# Substitutions in a nanobody against a Helicobacter DUF3343 domain-containing protein

Target, a DUF3343 domain-containing protein from Helicobacter: MIKGYVLVFTTSSAFESEAILKDLGITIKLVPTPREFSSDCGISVYFEASKEEFDIIPNALNSAKIEYEIKKI

Starting nanobody, numbered sequentially along the chain: QVQLVESGGGSVQAGGSLRLSCAASGSTGSINLMGWFRQAPGKEREGVAALLTRSGDTYYADSVKGRFTVSLDNAKNTVYLQMNSLKPEDTALYYCAASPVRTTDLSDPEFYNYWGQGTQVTVSA

Modelled complex:
Amino acid sequence: MIKGYVLVFTTSSAFESEAILKDLGITIKLVPTPREFSSDCGISVYFEASKEEFDIIPNALNSAKIEYEIKKI
Amino acid sequence: QVQLVESGGGSVQAGGSLRLSCAASGSTGSINLMGWFRQAPGKEREGVAALLTRSGDTYYADSVKGRFTVSLDNAKNTVYLQMNSLKPEDTALYYCAASPVRTTDLSDPEFYNYWGQGTQVTVSA
Repeated sequence: MIKGYVLVFTTSSAFESEAILKDLGITIKLVPTPREFSSDCGISVYFEASKEEFDIIPNALNSAKIEYEIKKI
Repeated sequence: QVQLVESGGGSVQAGGSLRLSCAASGSTGSINLMGWFRQAPGKEREGVAALLTRSGDTYYADSVKGRFTVSLDNAKNTVYLQMNSLKPEDTALYYCAASPVRTTDLSDPEFYNYWGQGTQVTVSA
């Protein structure tokens, strides 16, 4: 189980990322961005995913042309 | 779907040099991250060197800084690892890896989707 954050630069990207990952059936939650991570946006998408689910995330976000950075915990 | 094929491994005496190549084929336009990992017997796989294909930013493990250079030929979809001043401690199976992910954690193997078969590097004293 991979746990991490999709860090984004705008609130619209956070909501769009949430919608995309929710539609893929990935366990997610909008959360305040952890202070140890740099981001222009105070909101991030927390996720919990299997390796198989995680492998889908970058392609889905890239196809939607979302600017993001993924951090694993 | 991306396939990675490593080449260039072999045996060399300490102080010598080797150049590893990794040719990527398939849907290579989606790749944002390419790099090299290694695994010695009884040890965990560790990140050696990596680069972001769009910016050219690179990562090197502390143990190889100044001796190894990672580079990319976009026209050939091929990443290279130039290994100079080789030490017996560099002996390992070396893997090429790639991913569409955007991250600054270039050394974490869980971020890499595609892996080559590995090429053996053996450095004798």

Every structure and binding effect here is a computer prediction rather than a measurement.

## Proline 100 to valine

If we change the binder's CDR3 proline 100 to valine, is it predicted to hold the target any differently?

Result: Yes, it loses hold. The backbone hydrogen bond to target Asn62 survives, so the contacts offer no explanation, though proline's ring may help shape the loop. The starting design remains our baseline, which only an improved mutant replaces.

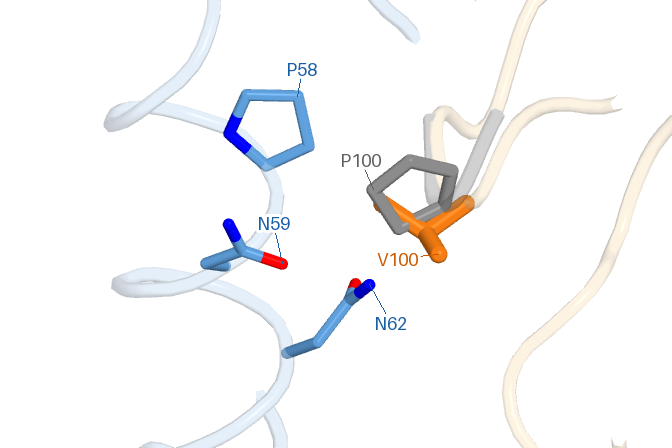
Proline 100 (gray, old) to valine (orange, new), with target Pro58, Asn59 and Asn62 in blue. Here and below, any dashes link polar atoms that lie close in one sampled model; the discussion ignores those that don't recur across predictions.

## Aspartate 105 to arginine

Would aspartate 105 to arginine, in CDR3, make a stronger or weaker candidate for predicted binding?

Result: Much weaker, it seems, with no reliable pose. Asp105 only grazes target Ile70, Lys71 and Lys72, but a positive charge beside two lysines plausibly brings repulsion.

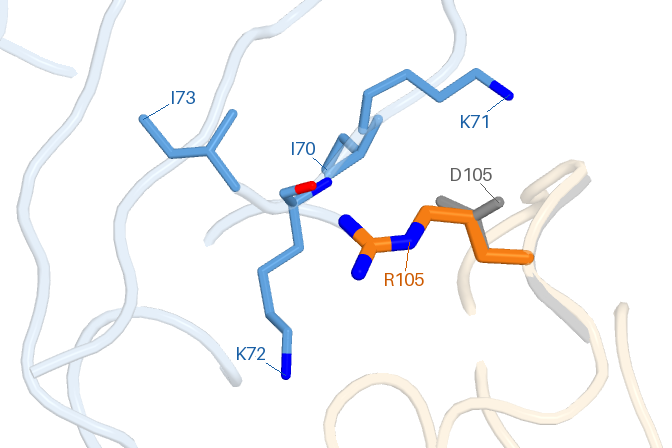
Aspartate 105 to arginine, overlaid on the baseline pose near target Ile70, Lys71, Lys72 and Ile73.

## Asparagine 32 to histidine and asparagine 113 to tyrosine

Do asparagine 32 to histidine in CDR1 and asparagine 113 to tyrosine in CDR3 reduce predicted affinity?

Result: Yes, sharply, and no dependable complex emerges. The baseline's Asn32 just brushes target Asn62, and its Asn113 brushes target Asp55. The larger rings may not fit, but we cannot single out either substitution.

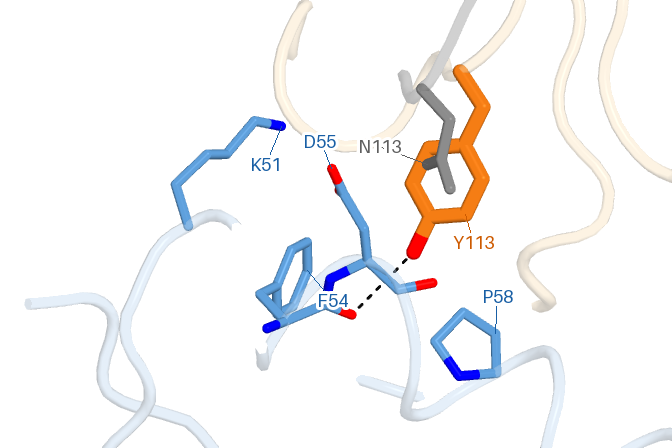
Asparagine 113 to tyrosine, with target Lys51, Phe54, Asp55 and Pro58.

## Threonine 104 to serine

Is the CDR3 mutant threonine 104 to serine predicted to bind more poorly than the baseline?

Result: No, it binds better and becomes the baseline. Serine keeps the hydrogen bonds to target Glu69 and Lys71, and trades packing on Glu69 for a backbone hydrogen bond to it. Binder Asp108 also gains packing on target Lys72. Shedding a methyl group may let the loop settle more snugly.

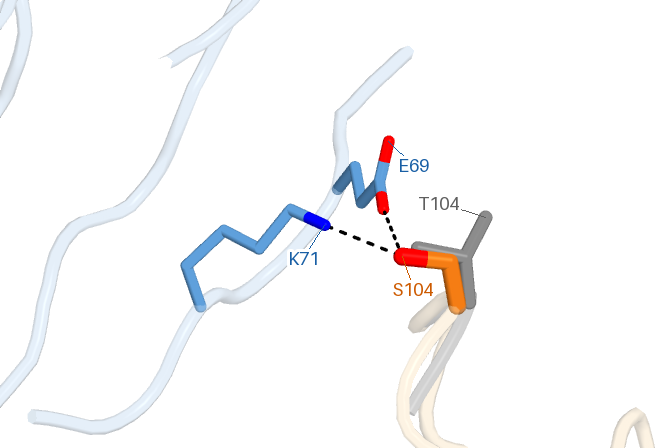
Threonine 104 to serine, with target Glu69 and Lys71.

## Proline 100 to leucine

Would proline 100 to leucine be expected to raise or lower binding?

Result: Lower it greatly, most likely. In this baseline, Pro100 rests against target Pro58 and Asn59, whereas leucine keeps only the backbone bond to Asn62. Binder Asp108 loses its packing on target Lys72, and binder Tyr112 its backbone bond to target Lys51.

New contacts from binder Arg54, Val101 and Asn113, to target Glu67, Phe54 and Asp55 respectively, do not compensate. As with valine, the rigid ring may be what is missed.

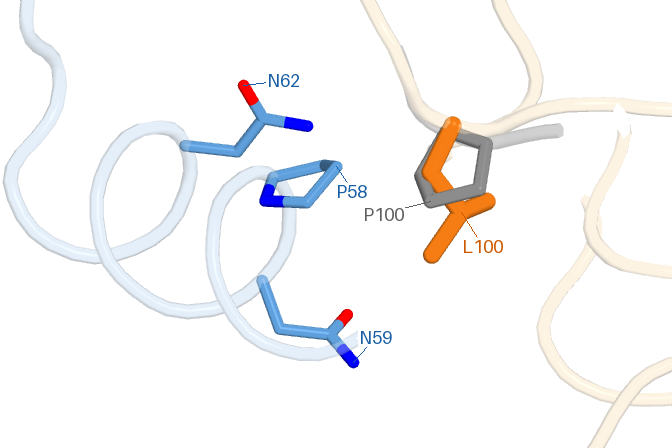
Proline 100 to leucine, with target Pro58, Asn59 and Asn62.

## Arginine 102 to tyrosine and phenylalanine 111 to valine

With arginine 102 to tyrosine and phenylalanine 111 to valine, both in CDR3, does the modelled grip change?

Result: Yes, it weakens drastically, leaving no trustworthy pose. In the baseline, Arg102 forms a salt bridge with target Glu67, lies against Tyr68, and makes backbone bonds to Tyr68 and Ile70. Binder Phe111 nestles against target Phe54, Ile70 and Lys72. Losing the charge, the hydrophobic bulk or both could be responsible.

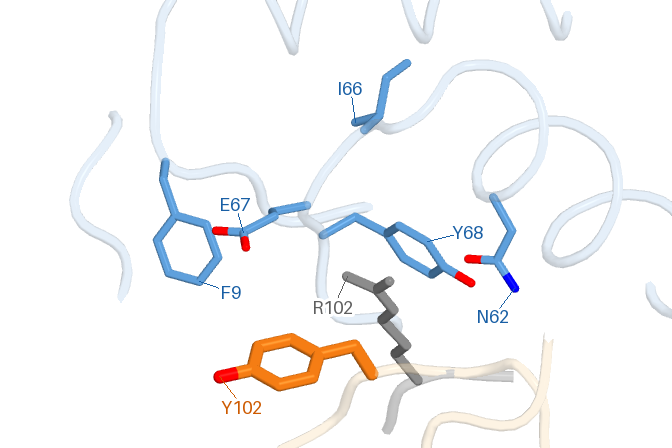
Arginine 102 to tyrosine, with target Phe9, Asn62, Ile66, Glu67 and Tyr68.

## Serine 104 to glycine

Does serine 104 to glycine give a stronger or weaker candidate in the model?

Result: Far weaker, it seems, and its placement is uncertain. Glycine is more flexible and lacks the hydroxyl that both serine and threonine offer target Glu69 and Lys71. We can infer that smallness alone is not enough here.

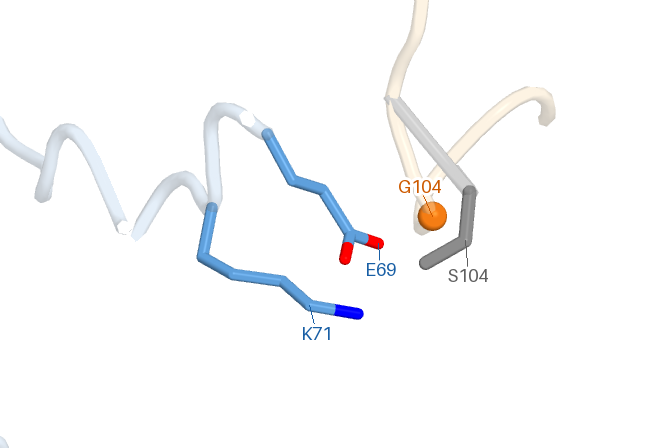
Serine 104 to glycine, with target Glu69 and Lys71.

## Threonine 103 to valine and glutamate 110 to aspartate

Do threonine 103 to valine and glutamate 110 to aspartate, both in CDR3, reduce computed affinity?

Result: Yes, greatly. Valine still touches target Ile70 but lacks the hydroxyl with which Thr103 bonds to that residue's backbone. Asp110 preserves glutamate's contacts: packing on target Ile2, a backbone bond to Lys51 and a salt bridge with Lys72. Suspicion falls on valine, though this mutant alone cannot settle it.

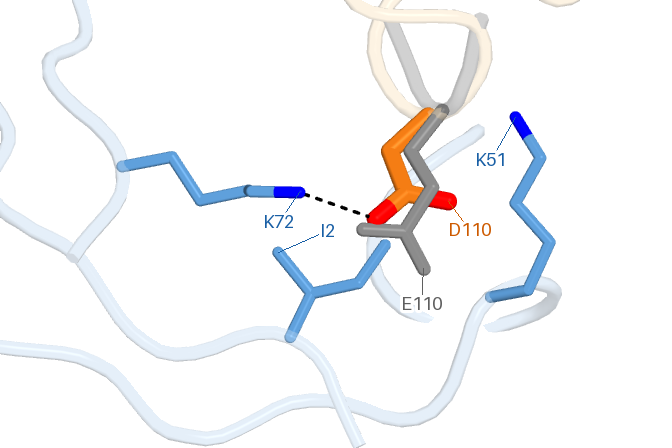
Glutamate 110 to aspartate in the double mutant, with target Ile2, Lys51 and Lys72.

## Glutamate 110 to aspartate

Is glutamate 110 to aspartate alone predicted to make a poorer binder?

Result: No, a better one, and it joins Ser104 in the baseline. The shorter acid keeps its contacts and adds packing on target Lys72, perhaps making a more compact charge pair. This also points to Val103 as the cause of the previous loss.

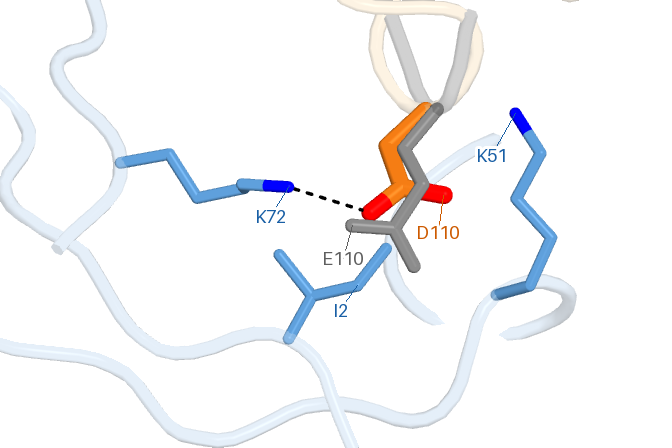
Glutamate 110 to aspartate, with target Ile2, Lys51 and Lys72.

## Arginine 102 to threonine

Should we expect arginine 102 to threonine to raise or lower binding?

Result: Lower it, most likely. Threonine retains the packing on target Tyr68 and the backbone bonds to Tyr68 and Ile70. This baseline shows no salt bridge to target Glu67, so no lost contact explains the drop, although arginine's charge may still help from a distance.

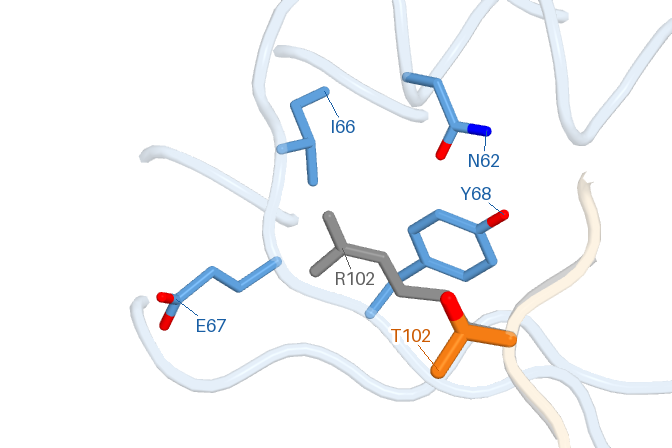
Arginine 102 to threonine, with target Asn62, Ile66, Glu67 and Tyr68.

## Aspartate 110 to glycine

If we swap in aspartate 110 to glycine, does the predicted hold change?

Result: Yes, it loosens greatly. Glycine merely skims target Lys51, Phe54 and Lys72, giving up the salt bridge, packing and backbone bond. Binder Asp108, Tyr112 and Asn113 lose contacts too, even as Arg102 regains its bridge to target Glu67. The acid appears to anchor this stretch of loop.

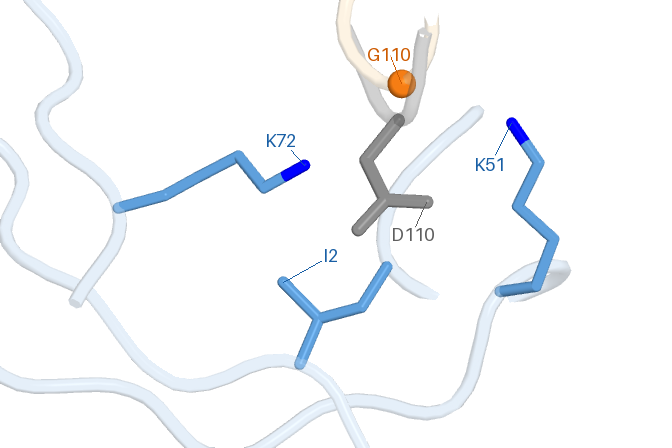
Aspartate 110 to glycine, with target Ile2, Lys51 and Lys72.

## Serine 30 to tyrosine

Would serine 30 to tyrosine, in CDR1, be a stronger or weaker candidate for modelled binding?

Result: Weaker, it seems. Neither residue touches the target consistently, and binder Arg102 even gains the bridge to target Glu67. The contacts leave this loss unexplained.

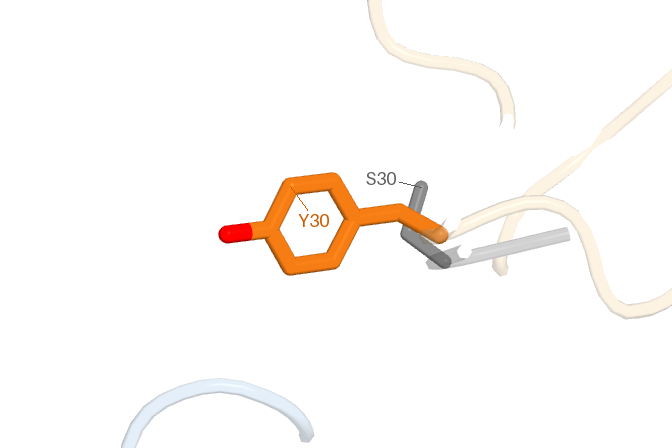
Serine 30 to tyrosine, with no target residue close enough to draw.

## Tyrosine 112 to tryptophan

Does tyrosine 112 to tryptophan, in CDR3, reduce predicted affinity?

Result: Yes, substantially. The backbone bond to target Lys51 fades to a glancing contact, and binder Asn113 stops packing on target Asp55, although the bridge from binder Arg102 to target Glu67 returns. The bulkier ring may displace the loop's backbone.

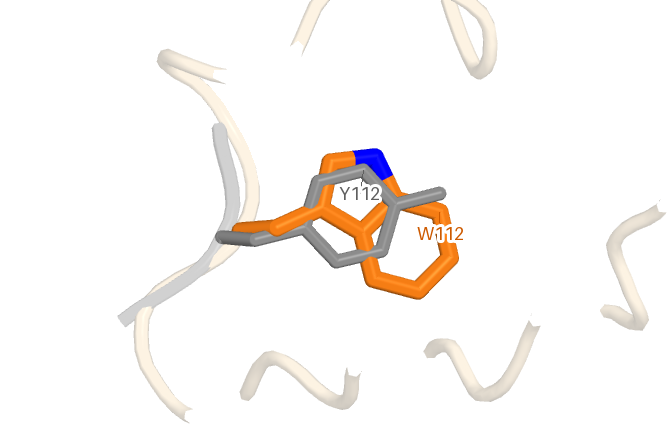
Tyrosine 112 to tryptophan, with no target residue close enough to draw.

## Threonine 103 to serine

Is the threonine 103 to serine mutant expected to be a poorer binder?

Result: Yes, much poorer. The side-chain bond to the backbone of target Ile70 gives way to a bond between the two backbones and packing on Glu69. Valine keeps threonine's branching and serine keeps its hydroxyl, yet neither suffices. The position probably needs both, with the branch aiming the hydroxyl.

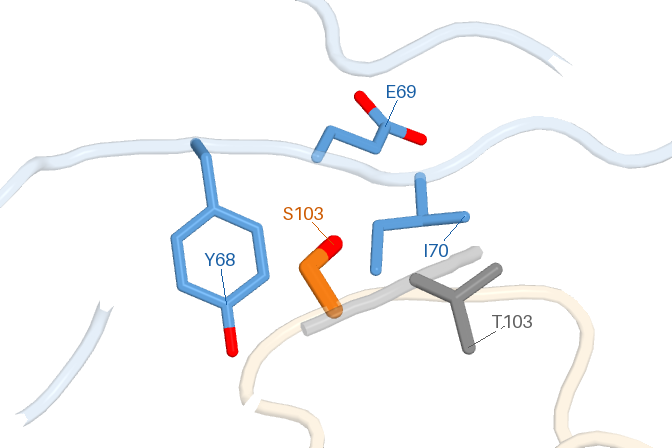
Threonine 103 to serine, with target Tyr68, Glu69 and Ile70.

## Asparagine 32 to leucine

Would asparagine 32 to leucine be expected to raise or lower binding?

Result: Neither; it likely leaves binding about the same, and the baseline keeps Asn32. Both side chains only graze target Asn62, so polarity seems to matter little at this edge.

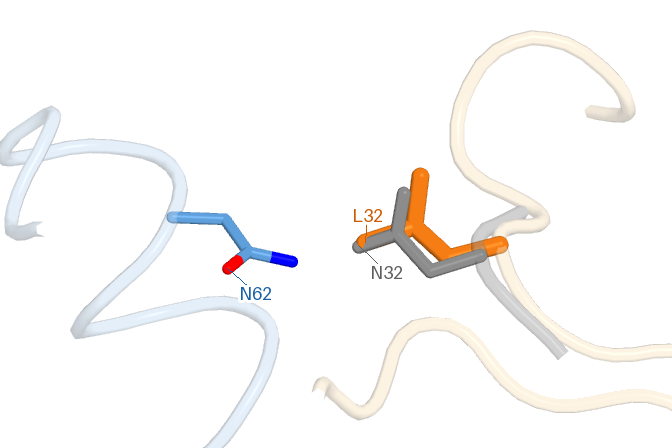
Asparagine 32 to leucine, with target Asn62.

## Arginine 102 to isoleucine

With arginine 102 to isoleucine, is the binder predicted to hold on any differently?

Result: Yes, it loses hold. Like threonine, isoleucine preserves the contacts with target Tyr68 and Ile70, so these do not explain the decline. Both replacements are shorter and uncharged, suggesting that arginine's reach or charge matters near target Glu67.

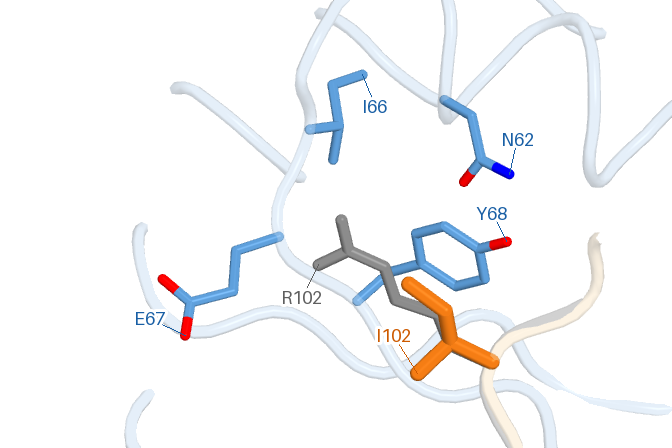
Arginine 102 to isoleucine, with target Asn62, Ile66, Glu67 and Tyr68.

## Phenylalanine 111 to leucine and asparagine 113 to threonine

Do phenylalanine 111 to leucine and asparagine 113 to threonine make a stronger or weaker candidate for computed binding?

Result: Stronger, it seems, and both enter the baseline. Leucine stays against target Phe54 but gives up Ile70 and Lys72. Threonine still packs on target Asp55, and its hydrogen bond goes to that residue's side chain, where asparagine's went to the backbone. Binder Arg102 also bridges to target Glu67 again. A hydroxyl suits a carboxylate, but neither substitution can be credited alone.

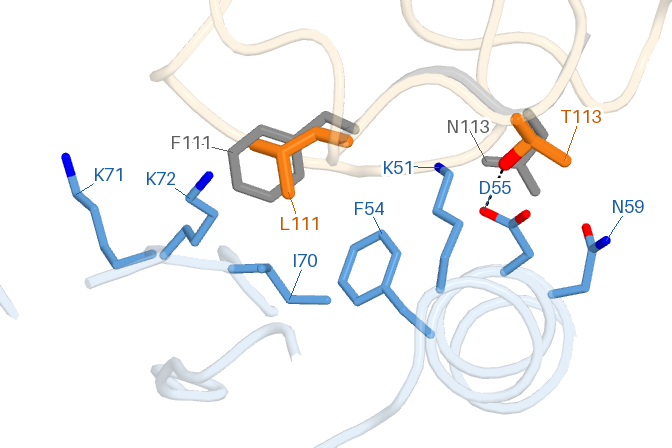
Phenylalanine 111 to leucine and asparagine 113 to threonine, with target Lys51, Phe54, Asp55, Asn59, Ile70, Lys71 and Lys72.

## Valine 101 to phenylalanine

Does valine 101 to phenylalanine, in CDR3, reduce predicted affinity?

Result: Yes, severely. The ring adds target Phe54 to valine's partners, Pro58 and Ile70. However, binder Pro100 loses its packing on target Asn59, binder Arg102 its backbone bond to target Tyr68, and binder Asp110 its packing on target Ile2. The extra bulk probably pries the loop away.

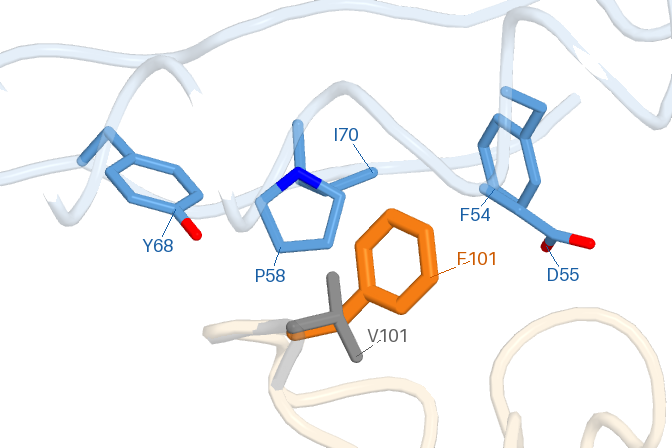
Valine 101 to phenylalanine, with target Phe54, Asp55, Pro58, Tyr68 and Ile70.

## What this target wants from a binder

The best design carries Ser104, Asp110, Leu111 and Thr113. It has a confidently modelled interface and is predicted to bind far better than the starting nanobody.

Final sequence: QVQLVESGGGSVQAGGSLRLSCAASGSTGSINLMGWFRQAPGKEREGVAALLTRSGDTYYADSVKGRFTVSLDNAKNTVYLQMNSLKPEDTALYYCAASPVRTSDLSDPDLYTYWGQGTQVTVSA

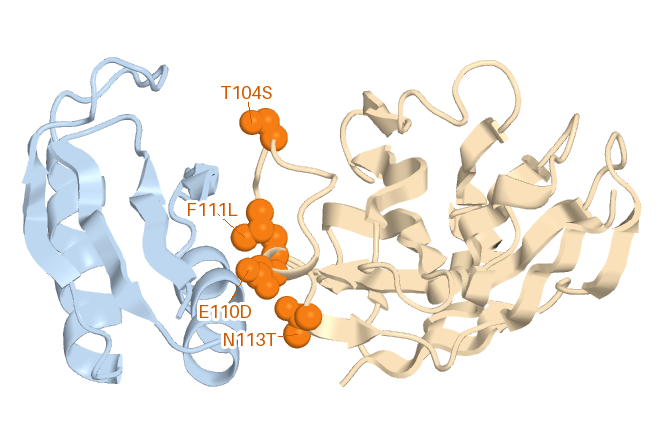
The final complex, with the target pale blue, the binder pale orange and the changed side chains as orange spheres.

The predictions favor an interface carried by CDR3. Against the target's helix and neighboring strand, they prefer a rigid proline at binder position 100 and a compact valine at 101. Along target residues 67 to 71, they favor arginine at 102, threonine's branched hydroxyl at 103 and serine's small hydroxyl at 104.

The target's lysines call for acids, with binder Asp105 pairing with Lys71, and binder Asp108 and Asp110 with Lys72. Tyrosine at 112 keeps a backbone bond to target Lys51. Leucine at 111, against target Phe54, and threonine at 113, bonded to target Asp55, are favored as a pair.

The predictions argue against a positive charge at 105, glycine at 104 or 110, and larger rings at 30, 101 or 112. They also discourage replacing Pro100, Arg102 or Thr103, since even a conservative substitution can cost this closely fitted loop its predicted hold.